Client: How does an antibody grip a site made largely of loops, where acidic side chains lie among aromatic rings and exposed backbone? My target is the DUF3828 domain-containing protein from Enterobacteriaceae.

Target sequence: MAGHSDPIERAVKFNSWYVNQINKDIFPITDGNEIDKYVTASTMKKLRHAQDPRYADEEFYEADIFLKAQYVGDDWPQNVTAIAGDTDPVCVNVYIAFGKKKDHIVIDCMVKEDNLWKVQSVSAVEFSRNLTIPN

Starting antibody Fv: VH: EVQLVESGGGLVQPDGSLRLSCAVSGYFDYDQDFINWIRQAPGKGLEWVASVYQGDDEAYNPSVKGRITISRDDSKNTFYLQMNSLRAEDTAVYYCARQEVSSGGSYIAVWGQGTLVTVSS VL: DIQLTQSPSSLSASVGDRVTITCRASQSISKNGNGFFNWYQQKPGKAPKLLIYAESRLESGVPSRFSGSGSGTDFTLTISSLQPEDFATYYCQQRRFSKNTFGQGTKVEIK

A model of the two together, with the target as the first chain:
Amino acid sequence: MAGHSDPIERAVKFNSWYVNQINKDIFPITDGNEIDKYVTASTMKKLRHAQDPRYADEEFYEADIFLKAQYVGDDWPQNVTAIAGDTDPVCVNVYIAFGKKKDHIVIDCMVKEDNLWKVQSVSAVEFSRNLTIPN
Amino acid sequence: EVQLVESGGGLVQPDGSLRLSCAVSGYFDYDQDFINWIRQAPGKGLEWVASVYQGDDEAYNPSVKGRITISRDDSKNTFYLQMNSLRAEDTAVYYCARQEVSSGGSYIAVWGQGTLVTVSS
Amino acid sequence: DIQLTQSPSSLSASVGDRVTITCRASQSISKNGNGFFNWYQQKPGKAPKLLIYAESRLESGVPSRFSGSGSGTDFTLTISSLQPEDFATYYCQQRRFSKNTFGQGTKVEIK
């Protein structure tokens, strides 16, 4: 894969690939190692440790760490869009929207590892819990 | 206490259309609680049809793709299942069901009484 | 898609019998993959009723003679001493993200 690395393109590529894997009932954290191309080694170590049955516990429901959701909308796999970005001292932050409505948004903290832009962490944009609150 | 009441079922001809309603009463968290439509053909098992999630994100059983649309109207506390191009195999009792999420679980704890759709030639 | 196969499809049993129903998933069901496994009871003419959620947790109001176990691909519902009100059809269900699948059902009949 020669050519320039663009953290925005990499974030879009990762999220598109990831949501399509989930939609095919593949869990990339444990099913193979392709995710290592997109996510930093330190983050993958933490995530794989958490998936070990000896350390996983039974009591907590948890949204998917990358999608920040307990579901995948039917239009998400074909509609992954970078809608904004900013930079801080640690990351290039890329705002990724899922779906045609672009109302499910995550923030990828992109860092450079081995000359590739990779996801270090993912934050949720808080969900709108109020559907309508006029004045 | 949440209650779900389905309506809109009935007899319809093949290739016809029908809209089912699910009226919600009681407390319902539109951001955390998911509505499912589940159907059961006479003498058969349960089959998931469609779900609507927060932000009006939707998911469908592939068997109904393109013919069925789920939606909601928050102002009326009502969810809808629009069914088009109906076939004999769509004959079933249709349940509206609330998926609950709690510590350690995601399950369907609240079911409506069901509404019967009969597609006859 | 994940498929669930229940065994047996039906059984006849007497009051007091221990009943075991199994459900096999075509792929592993893991909470870490946002997957959950549940059991429901349905009596004729009625909507289903939740019995067991998260593989083994008993829903409020469900008698303690019901228990669930299993992980991965193999799950079991057990009724330790069958009562007259337990003659019903039982369904396993999995949820993984947006995907919902039910087993074909197991009908428990009086012998």
């Amino acid at each position: 894969m020669a050519g320039h690395s663009d953290p925005i393109e990499r974030a879009v590529k990762f999220n598109s690939w990831y949501v399509n894997q989930i939609n095919k009932d593949i869990f990339p954290i444990t099913d193979g190692n392709e995710i290592d191309k997109y996510v930093t080694a330190s983050t993958m170590k933490k995530l794989r440790h958490a998936q070990d049955p000896r350390y996983a516990d039974e009591e907590f429901y948890e949204a998917d760490i990358f999608l920040k959701a307990q579901y995948v909308g039917d239009d998400w796999p074909q509609n992954v869009t970078a809608i904004a970005g900013d930079t801080d001292p640690v990351c290039v932050n890329v705002y990724i929207a899922f779906g045609k409505k672009k109302d499910h948004i995550v923030i990828d903290c992109m860092v450079k590892e081995d000359n590739l832009w990779k996801v270090q962490s993912v934050s949720a944009v808080e969900f709108s819990r109020n559907l309508t609150i006029p004045n | 206490e949440v209650q779900l009441v389905e309506s809109g079922g009935g007899l319809v001809q093949p290739d016809g259309s029908l809209r089912l309603s699910c009226a919600v009463s009681g407390y319902f968290d539109y951001d955390q609680d998911f509505i499912n439509w589940i159907r059961q053909a006479p003498g058969k098992g349960l089959e998931w049809v469609a779900s609507v999630y927060q932000g009006d994100d939707e998911a469908y059983n592939p068997s109904v793709k393109g013919r069925i649309t789920i939606s909601r109207d928050d102002s009326k506390n009502t969810f809808y299942l629009q069914m088009n191009s109906l076939r004999a195999e769509d004959t079933a009792v249709y349940y509206c069901a609330r998926q609950e999420v709690s510590s350690g679980g995601s399950y369907i704890a609240v079911w409506g009484q069901g509404t019967l759709v009969t597609v006859s030639s | 898609d994940i498929q669930l196969t229940q065994s047996p499809s039906s059984l006849s049993a007497s009051v007091g019998d221990r009943v075991t129903i199994t459900c096999r998933a075509s792929q592993s069901i893991s909470k870490n993959g946002n997957g959950f496994f549940n059991w429901y009871q349905q009596k004729p003419g009625k909507a289903p009723k939740l019995l067991i959620y998260a593989e083994s947790r008993l829903e409020s109001g469900v008698p303690s003679r019901f228990s669930g176990s299993g992980s991965g691909t193999d799950f079991t519902l057990t009724i330790s001493s069958l009562q007259p009100e337990d003659f019903a059809t039982y369904y396993c269900q999995q949820r993984r993200f947006s995907k919902n699948t039910f087993g074909q059902g197991t009908k428990v009949e009086i012998k």

Consultant: It must cover the rings while satisfying the polar groups it takes out of water. Every structure and outcome here is a prediction, with no affinity measurement behind it. HC and LC mark the binder's heavy and light chains, other residues are the target's, and numbering is sequential along each chain.

Client: The first trial makes HC Q to Y at position 32 and D to F at position 57. What happens?

Consultant: The pair is predicted to weaken binding greatly. HC Q32 has no steady partner, but HC D57 hydrogen-bonds to target Y71 and W76, which a phenylalanine side chain cannot do. That loss is only a plausible cause, since the variant cannot be placed reliably.

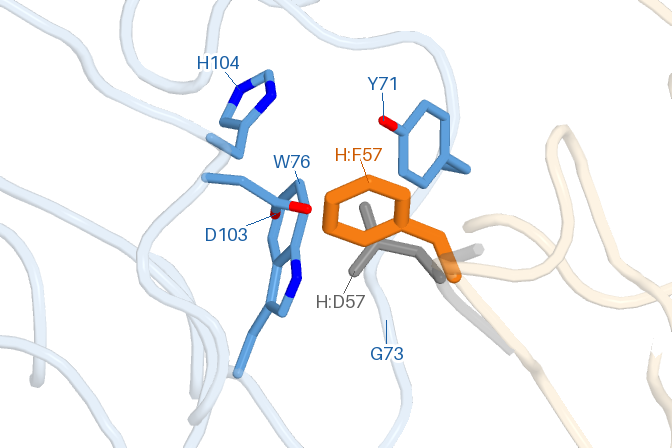
HC D to F at position 57, overlaid on the earlier pose near target Y71 and W76, with the old side chain gray, the new orange and the target blue. Only one of the repeated predictions is pictured each time, with dashes for its possible hydrogen bonds; the text counts only contacts that most of the models share.

Client: What about HC D to Y at position 31 and Y to I at position 53, with LC N to V at position 34?

Consultant: It underperforms badly in silico. Beforehand, HC D31 rests against target R129 and HC Y53 against Y71, while LC N34 only grazes the surface. Isoleucine may fit Y71 less well than a ring, but no dependable complex emerges to show it.

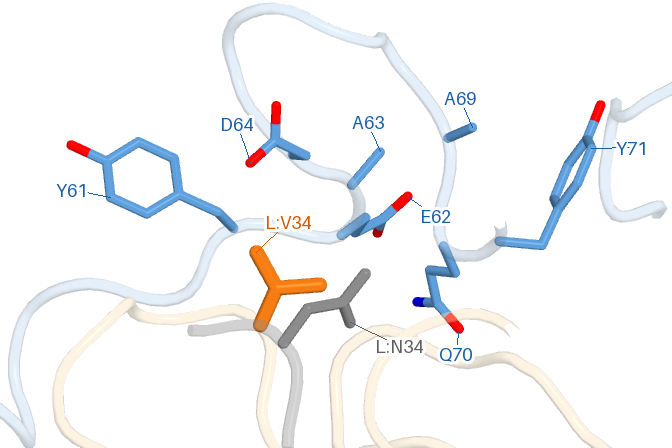
LC N to V at position 34, near target D64, Q70 and Y71.

Client: And HC Q to P at position 54 and G to S at position 104, with LC N to T at position 32?

Consultant: These are predicted to boost binding greatly, and all carry forward. LC T32 keeps asparagine's contact with target Q51 and adds a hydrogen bond, its hydroxyl suiting that amide. HC P54 still lies against Y71 and may stiffen CDR-H2, while HC S104 has no lasting contact. Elsewhere, LC R95 gains a hydrogen bond to Q70 and HC D57 loses one to Y71. No single replacement can take the credit.

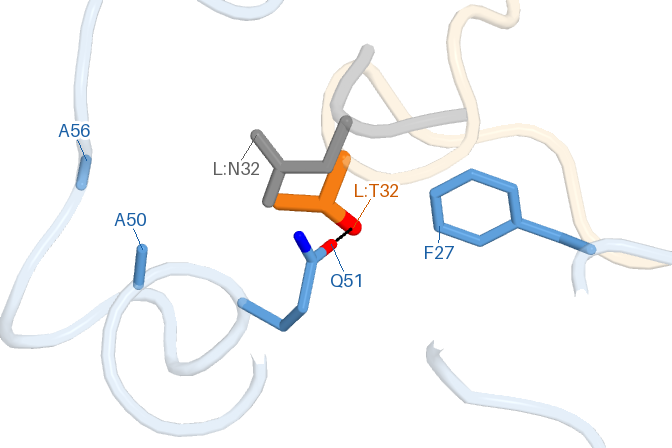
LC N to T at position 32, near target F27, A50 and Q51.

Client: How about HC S to G at position 102 and LC K to P at position 31?

Consultant: They are expected to hurt, relative to the best design so far. LC P31 gives up lysine's contact with target Y61, while HC position 102 stays peripheral. The binder shifts, losing hydrogen bonds from LC D1 to D25 and LC R95 to Q70, perhaps because glycine and proline reshape the loops.

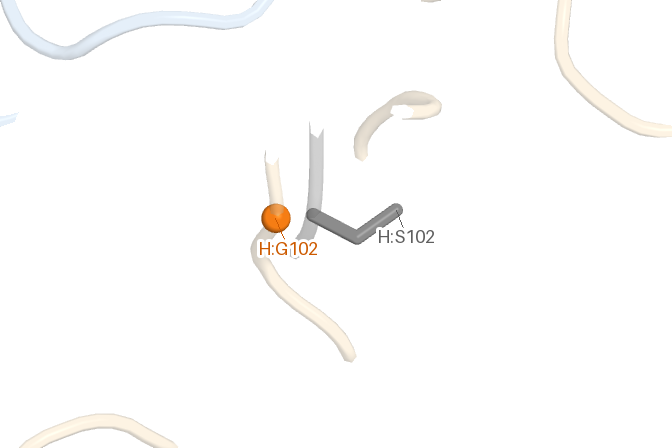
HC S to G at position 102, with no target residue close enough to draw.

Client: Take HC F to I at position 34 and P to A at position 54, plus LC T to Y at position 32.

Consultant: That is predicted to diminish binding sharply, leaving no trustworthy pose. HC F34 and P54 both lean on target Y71, so smaller residues may leave that ring poorly covered. Tyrosine may also be too bulky where LC T32 meets Q51.

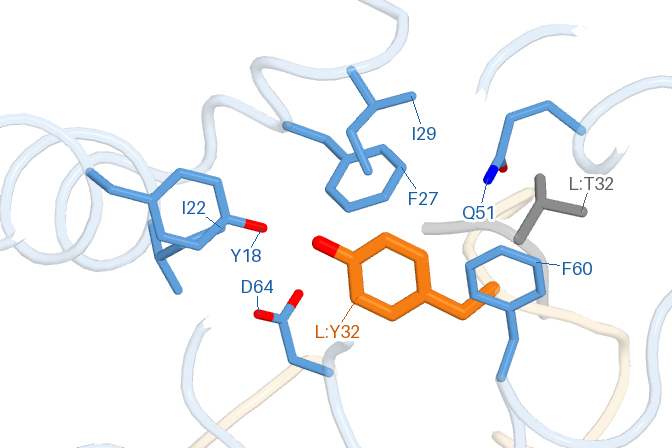
LC T to Y at position 32, overlaid on the earlier pose near target F27 and Q51.

Client: What of LC N to M at position 34 and F to Y at position 97?

Consultant: This pair outperforms in silico and is kept. LC N34 only brushes target A63 and D64, whereas the longer, flexible methionine settles against both, plus F27 and Q70. LC Y97 keeps the ring contacts with I22, D64, Y71 and V72, drops Q70, and hydrogen-bonds to D64, a natural partner for its hydroxyl.

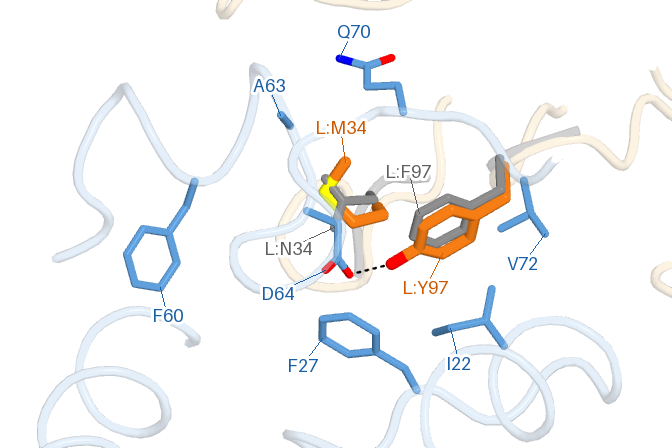
LC N to M at position 34 and F to Y at position 97, near target F27, D64 and Q70.

Client: And HC Y to F at position 53, with LC T to N at position 32 and G to I at position 35?

Consultant: They are expected to hurt severely. Beforehand, HC Y53 touches target Y71, LC T32 touches Q51 and Y61, and LC G35 has no steady partner. Replacing glycine could strain CDR-L1, but without a reliable pose the cause stays open.

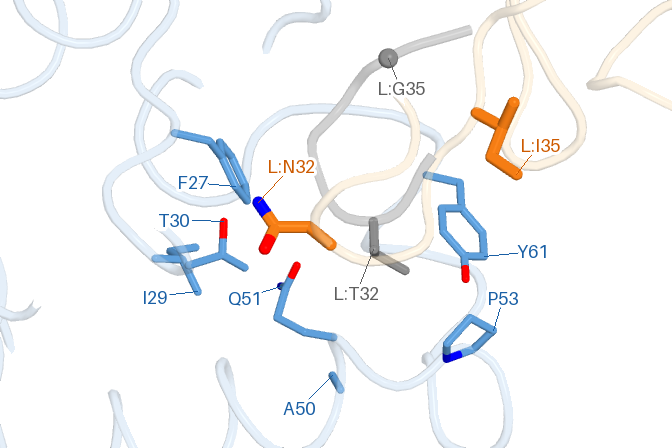
LC T to N at position 32 and G to I at position 35, overlaid on the earlier pose near target Q51 and Y61.

Client: Suppose HC Y to F at position 53 comes with LC M to F at position 34 and F to Q at position 36?

Consultant: Binding is predicted to weaken. HC F53 still meets target Y71, but LC F34 lacks methionine's reach to F27, and LC Q36 trades Q70 for F60. LC K31 and T32 also leave Y61, suggesting a poorer fit for CDR-L1.

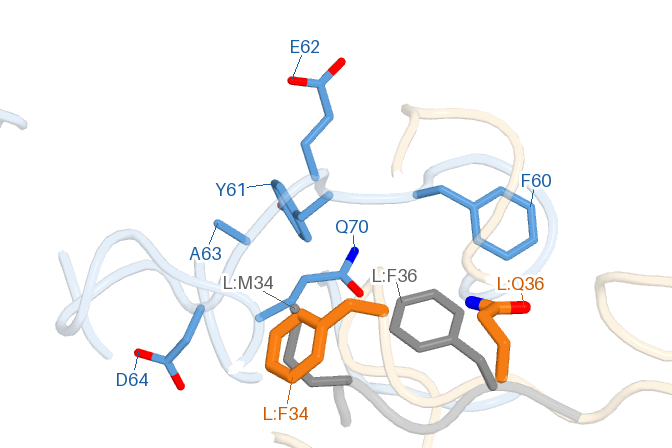
LC M to F at position 34 and F to Q at position 36, near target F60 and Q70, with the old binder overlaid.

Client: What about HC S to R at position 102, with LC R to I at position 95 and K to L at position 99?

Consultant: The variant underperforms heavily in silico and finds no convincing placement. HC S102 is marginal, but LC R95 hydrogen-bonds to target Q70, and LC K99 bonds to the N23 backbone and forms a salt bridge with D25. Hydrocarbon side chains can supply none of these bonds.

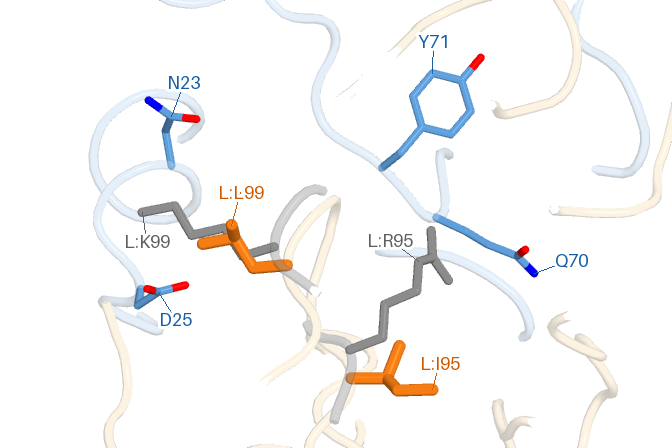
LC R to I at position 95 and K to L at position 99, near target N23, D25 and Q70.

Client: And HC G to R at position 55 and E to T at position 58, with LC R to F at position 96?

Consultant: These are predicted to strengthen binding and join the best design so far. Where HC G55 hardly reaches target D103, arginine hydrogen-bonds to its backbone and to H104, and bonds through its own backbone to K101. HC T58 preserves the backbone pairing with D74 while removing a negative charge near that acid. LC F96 exchanges a bond to the D25 backbone for packing against I22, D25 and F27, a partly hydrophobic patch that plausibly suits a ring.

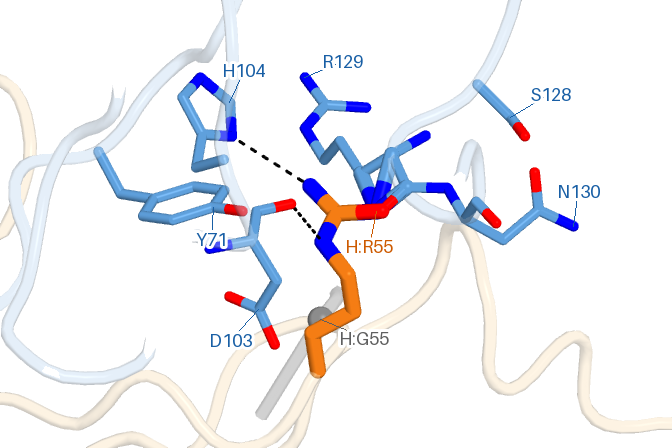
HC G to R at position 55, near target D103 and H104.

Client: Consider HC D to V at position 29 and S to D at position 103, with LC T to N at position 32.

Consultant: Predicted binding is about unchanged. HC V29 only skims the target. HC D103 rests on F60 but loses serine's backbone bonds to F60 and E62, while LC N32 keeps a bond to Q51 and adds one to A50. Gains may offset losses, and nothing is kept.

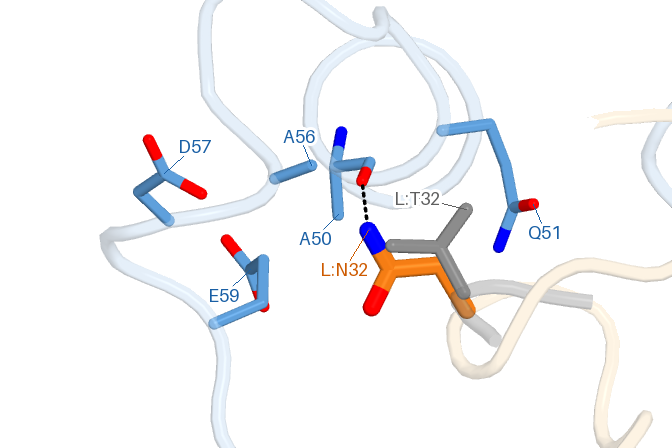
LC T to N at position 32, near target A50 and Q51.

Client: What of HC S to Y at position 103 and S to A at position 106, with LC K to T at position 99?

Consultant: They are predicted to diminish binding greatly, with no credible pose. Alanine lacks the hydroxyl that HC S106 offers target Q70, and threonine cannot reproduce the LC K99 salt bridge to D25. Tyrosine might also crowd the pairing of HC S103 with F60.

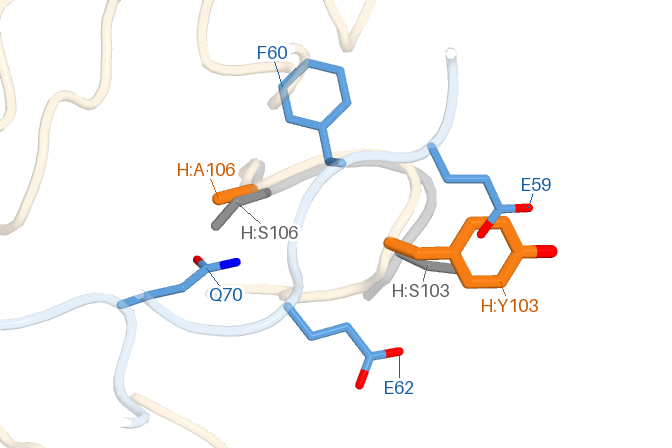
HC S to Y at position 103 and S to A at position 106, overlaid on the earlier pose near target F60 and Q70.

Client: And just LC T to N at position 32 and G to I at position 35?

Consultant: This trial underperforms in silico. LC N32 still bonds to target Q51, and LC I35 reaches Y61, where glycine only grazes F60. However, HC S103 loses its backbone bonds to F60 and E62, so the added bulk may disturb CDR-H3.

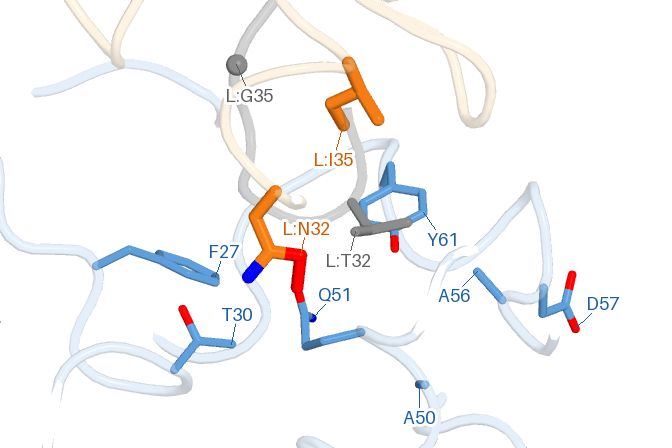
LC T to N at position 32 and G to I at position 35, near target Q51 and Y61.

Client: How about LC K to P at position 31, T to N at position 32 and F to Y at position 36?

Consultant: Little change is expected, and the best design so far stands. LC P31 retains the contact with target F60, and LC N32 stays bonded to Q51. LC Y36 adds a hydrogen bond to Q70, possibly offset by HC S103 losing its pairing with F60.

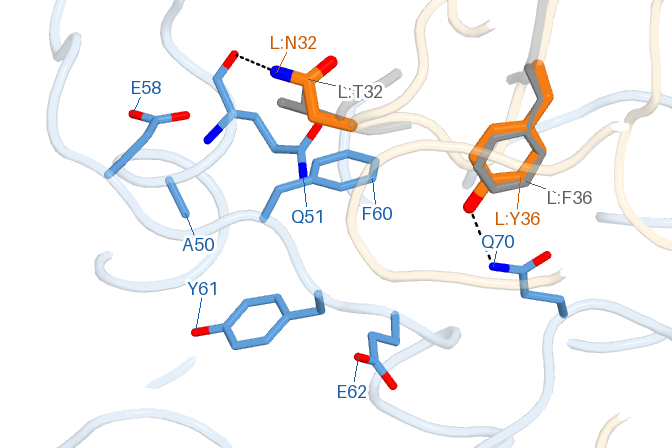
LC T to N at position 32 and F to Y at position 36, near target Q51, F60 and Q70.

Client: And HC T to H at position 58, with LC T to S at position 32 and S to T at position 98?

Consultant: They are expected to hurt greatly. HC H58 and LC T98 keep their bonds to the target backbone at D74 and V72. LC S32 still bonds to Q51 but loses threonine's packing and backbone bond there, while HC D56 loses its bond to K101, and HC D57 its Y71 packing and W76 bond. The contacts do not reveal which replacement is responsible.

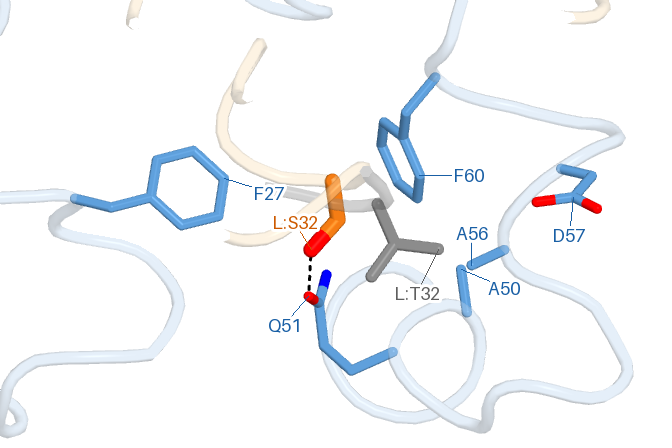
LC T to S at position 32, near target F27 and Q51.

Client: What about HC P to S at position 54 and LC T to V at position 32?

Consultant: Binding is predicted to weaken sharply. Valine has threonine's shape without its hydroxyl, and LC V32 loses the bonds to target Q51. HC S54 scarcely reaches Y71, against which proline sits. The binder shifts, breaking bonds from HC S103 to F60 and HC S106 to Q70.

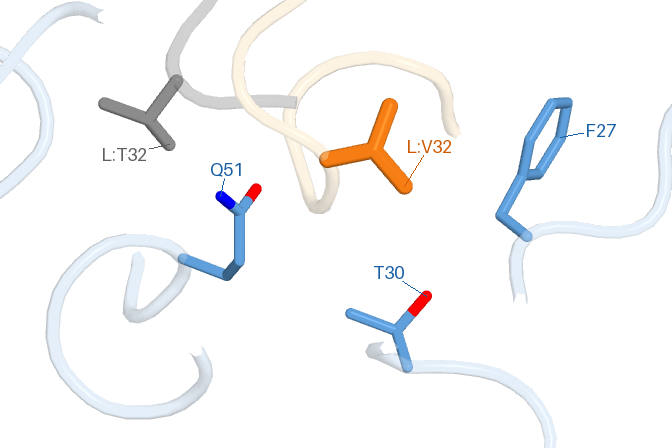
LC T to V at position 32, near target F27 and Q51, with the old binder overlaid.

Client: Which design is best overall?

Consultant: The one from trial 10, which far outperforms the start in silico and has a confidently modelled interface. It carries HC P54, R55, T58 and S104, with LC T32, M34, F96 and Y97.

Its sequence: VH: EVQLVESGGGLVQPDGSLRLSCAVSGYFDYDQDFINWIRQAPGKGLEWVASVYPRDDTAYNPSVKGRITISRDDSKNTFYLQMNSLRAEDTAVYYCARQEVSSSGSYIAVWGQGTLVTVSS VL: DIQLTQSPSSLSASVGDRVTITCRASQSISKTGMGFFNWYQQKPGKAPKLLIYAESRLESGVPSRFSGSGSGTDFTLTISSLQPEDFATYYCQQRFYSKNTFGQGTKVEIK

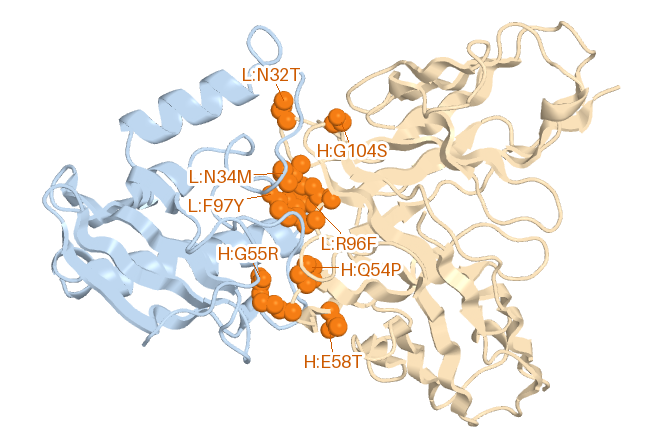
The whole final complex, target pale blue and binder pale orange, with side chains that differ from the start as orange spheres.

Client: So what does this target want?

Consultant: The predictions favor rings around target Y71, from HC Y53, HC P54 and LC Y97, whose hydroxyl also suits D64. They favor hydrophobic packing from LC M34 and F96, and a compact hydrogen-bonding residue facing Q51 at LC position 32, threonine or sometimes asparagine. Polar anchors complete the grip: LC R95 and HC S106 at Q70, LC K99 at D25, HC R55 at D103 and H104, and HC D57 at W76.

Because the replacements come in groups, these individual preferences are inferences. On that basis, avoid making the polar anchors hydrophobic, thinning the cover on Y71, or adding bulk that disturbs the backbone pairing along the target's loops.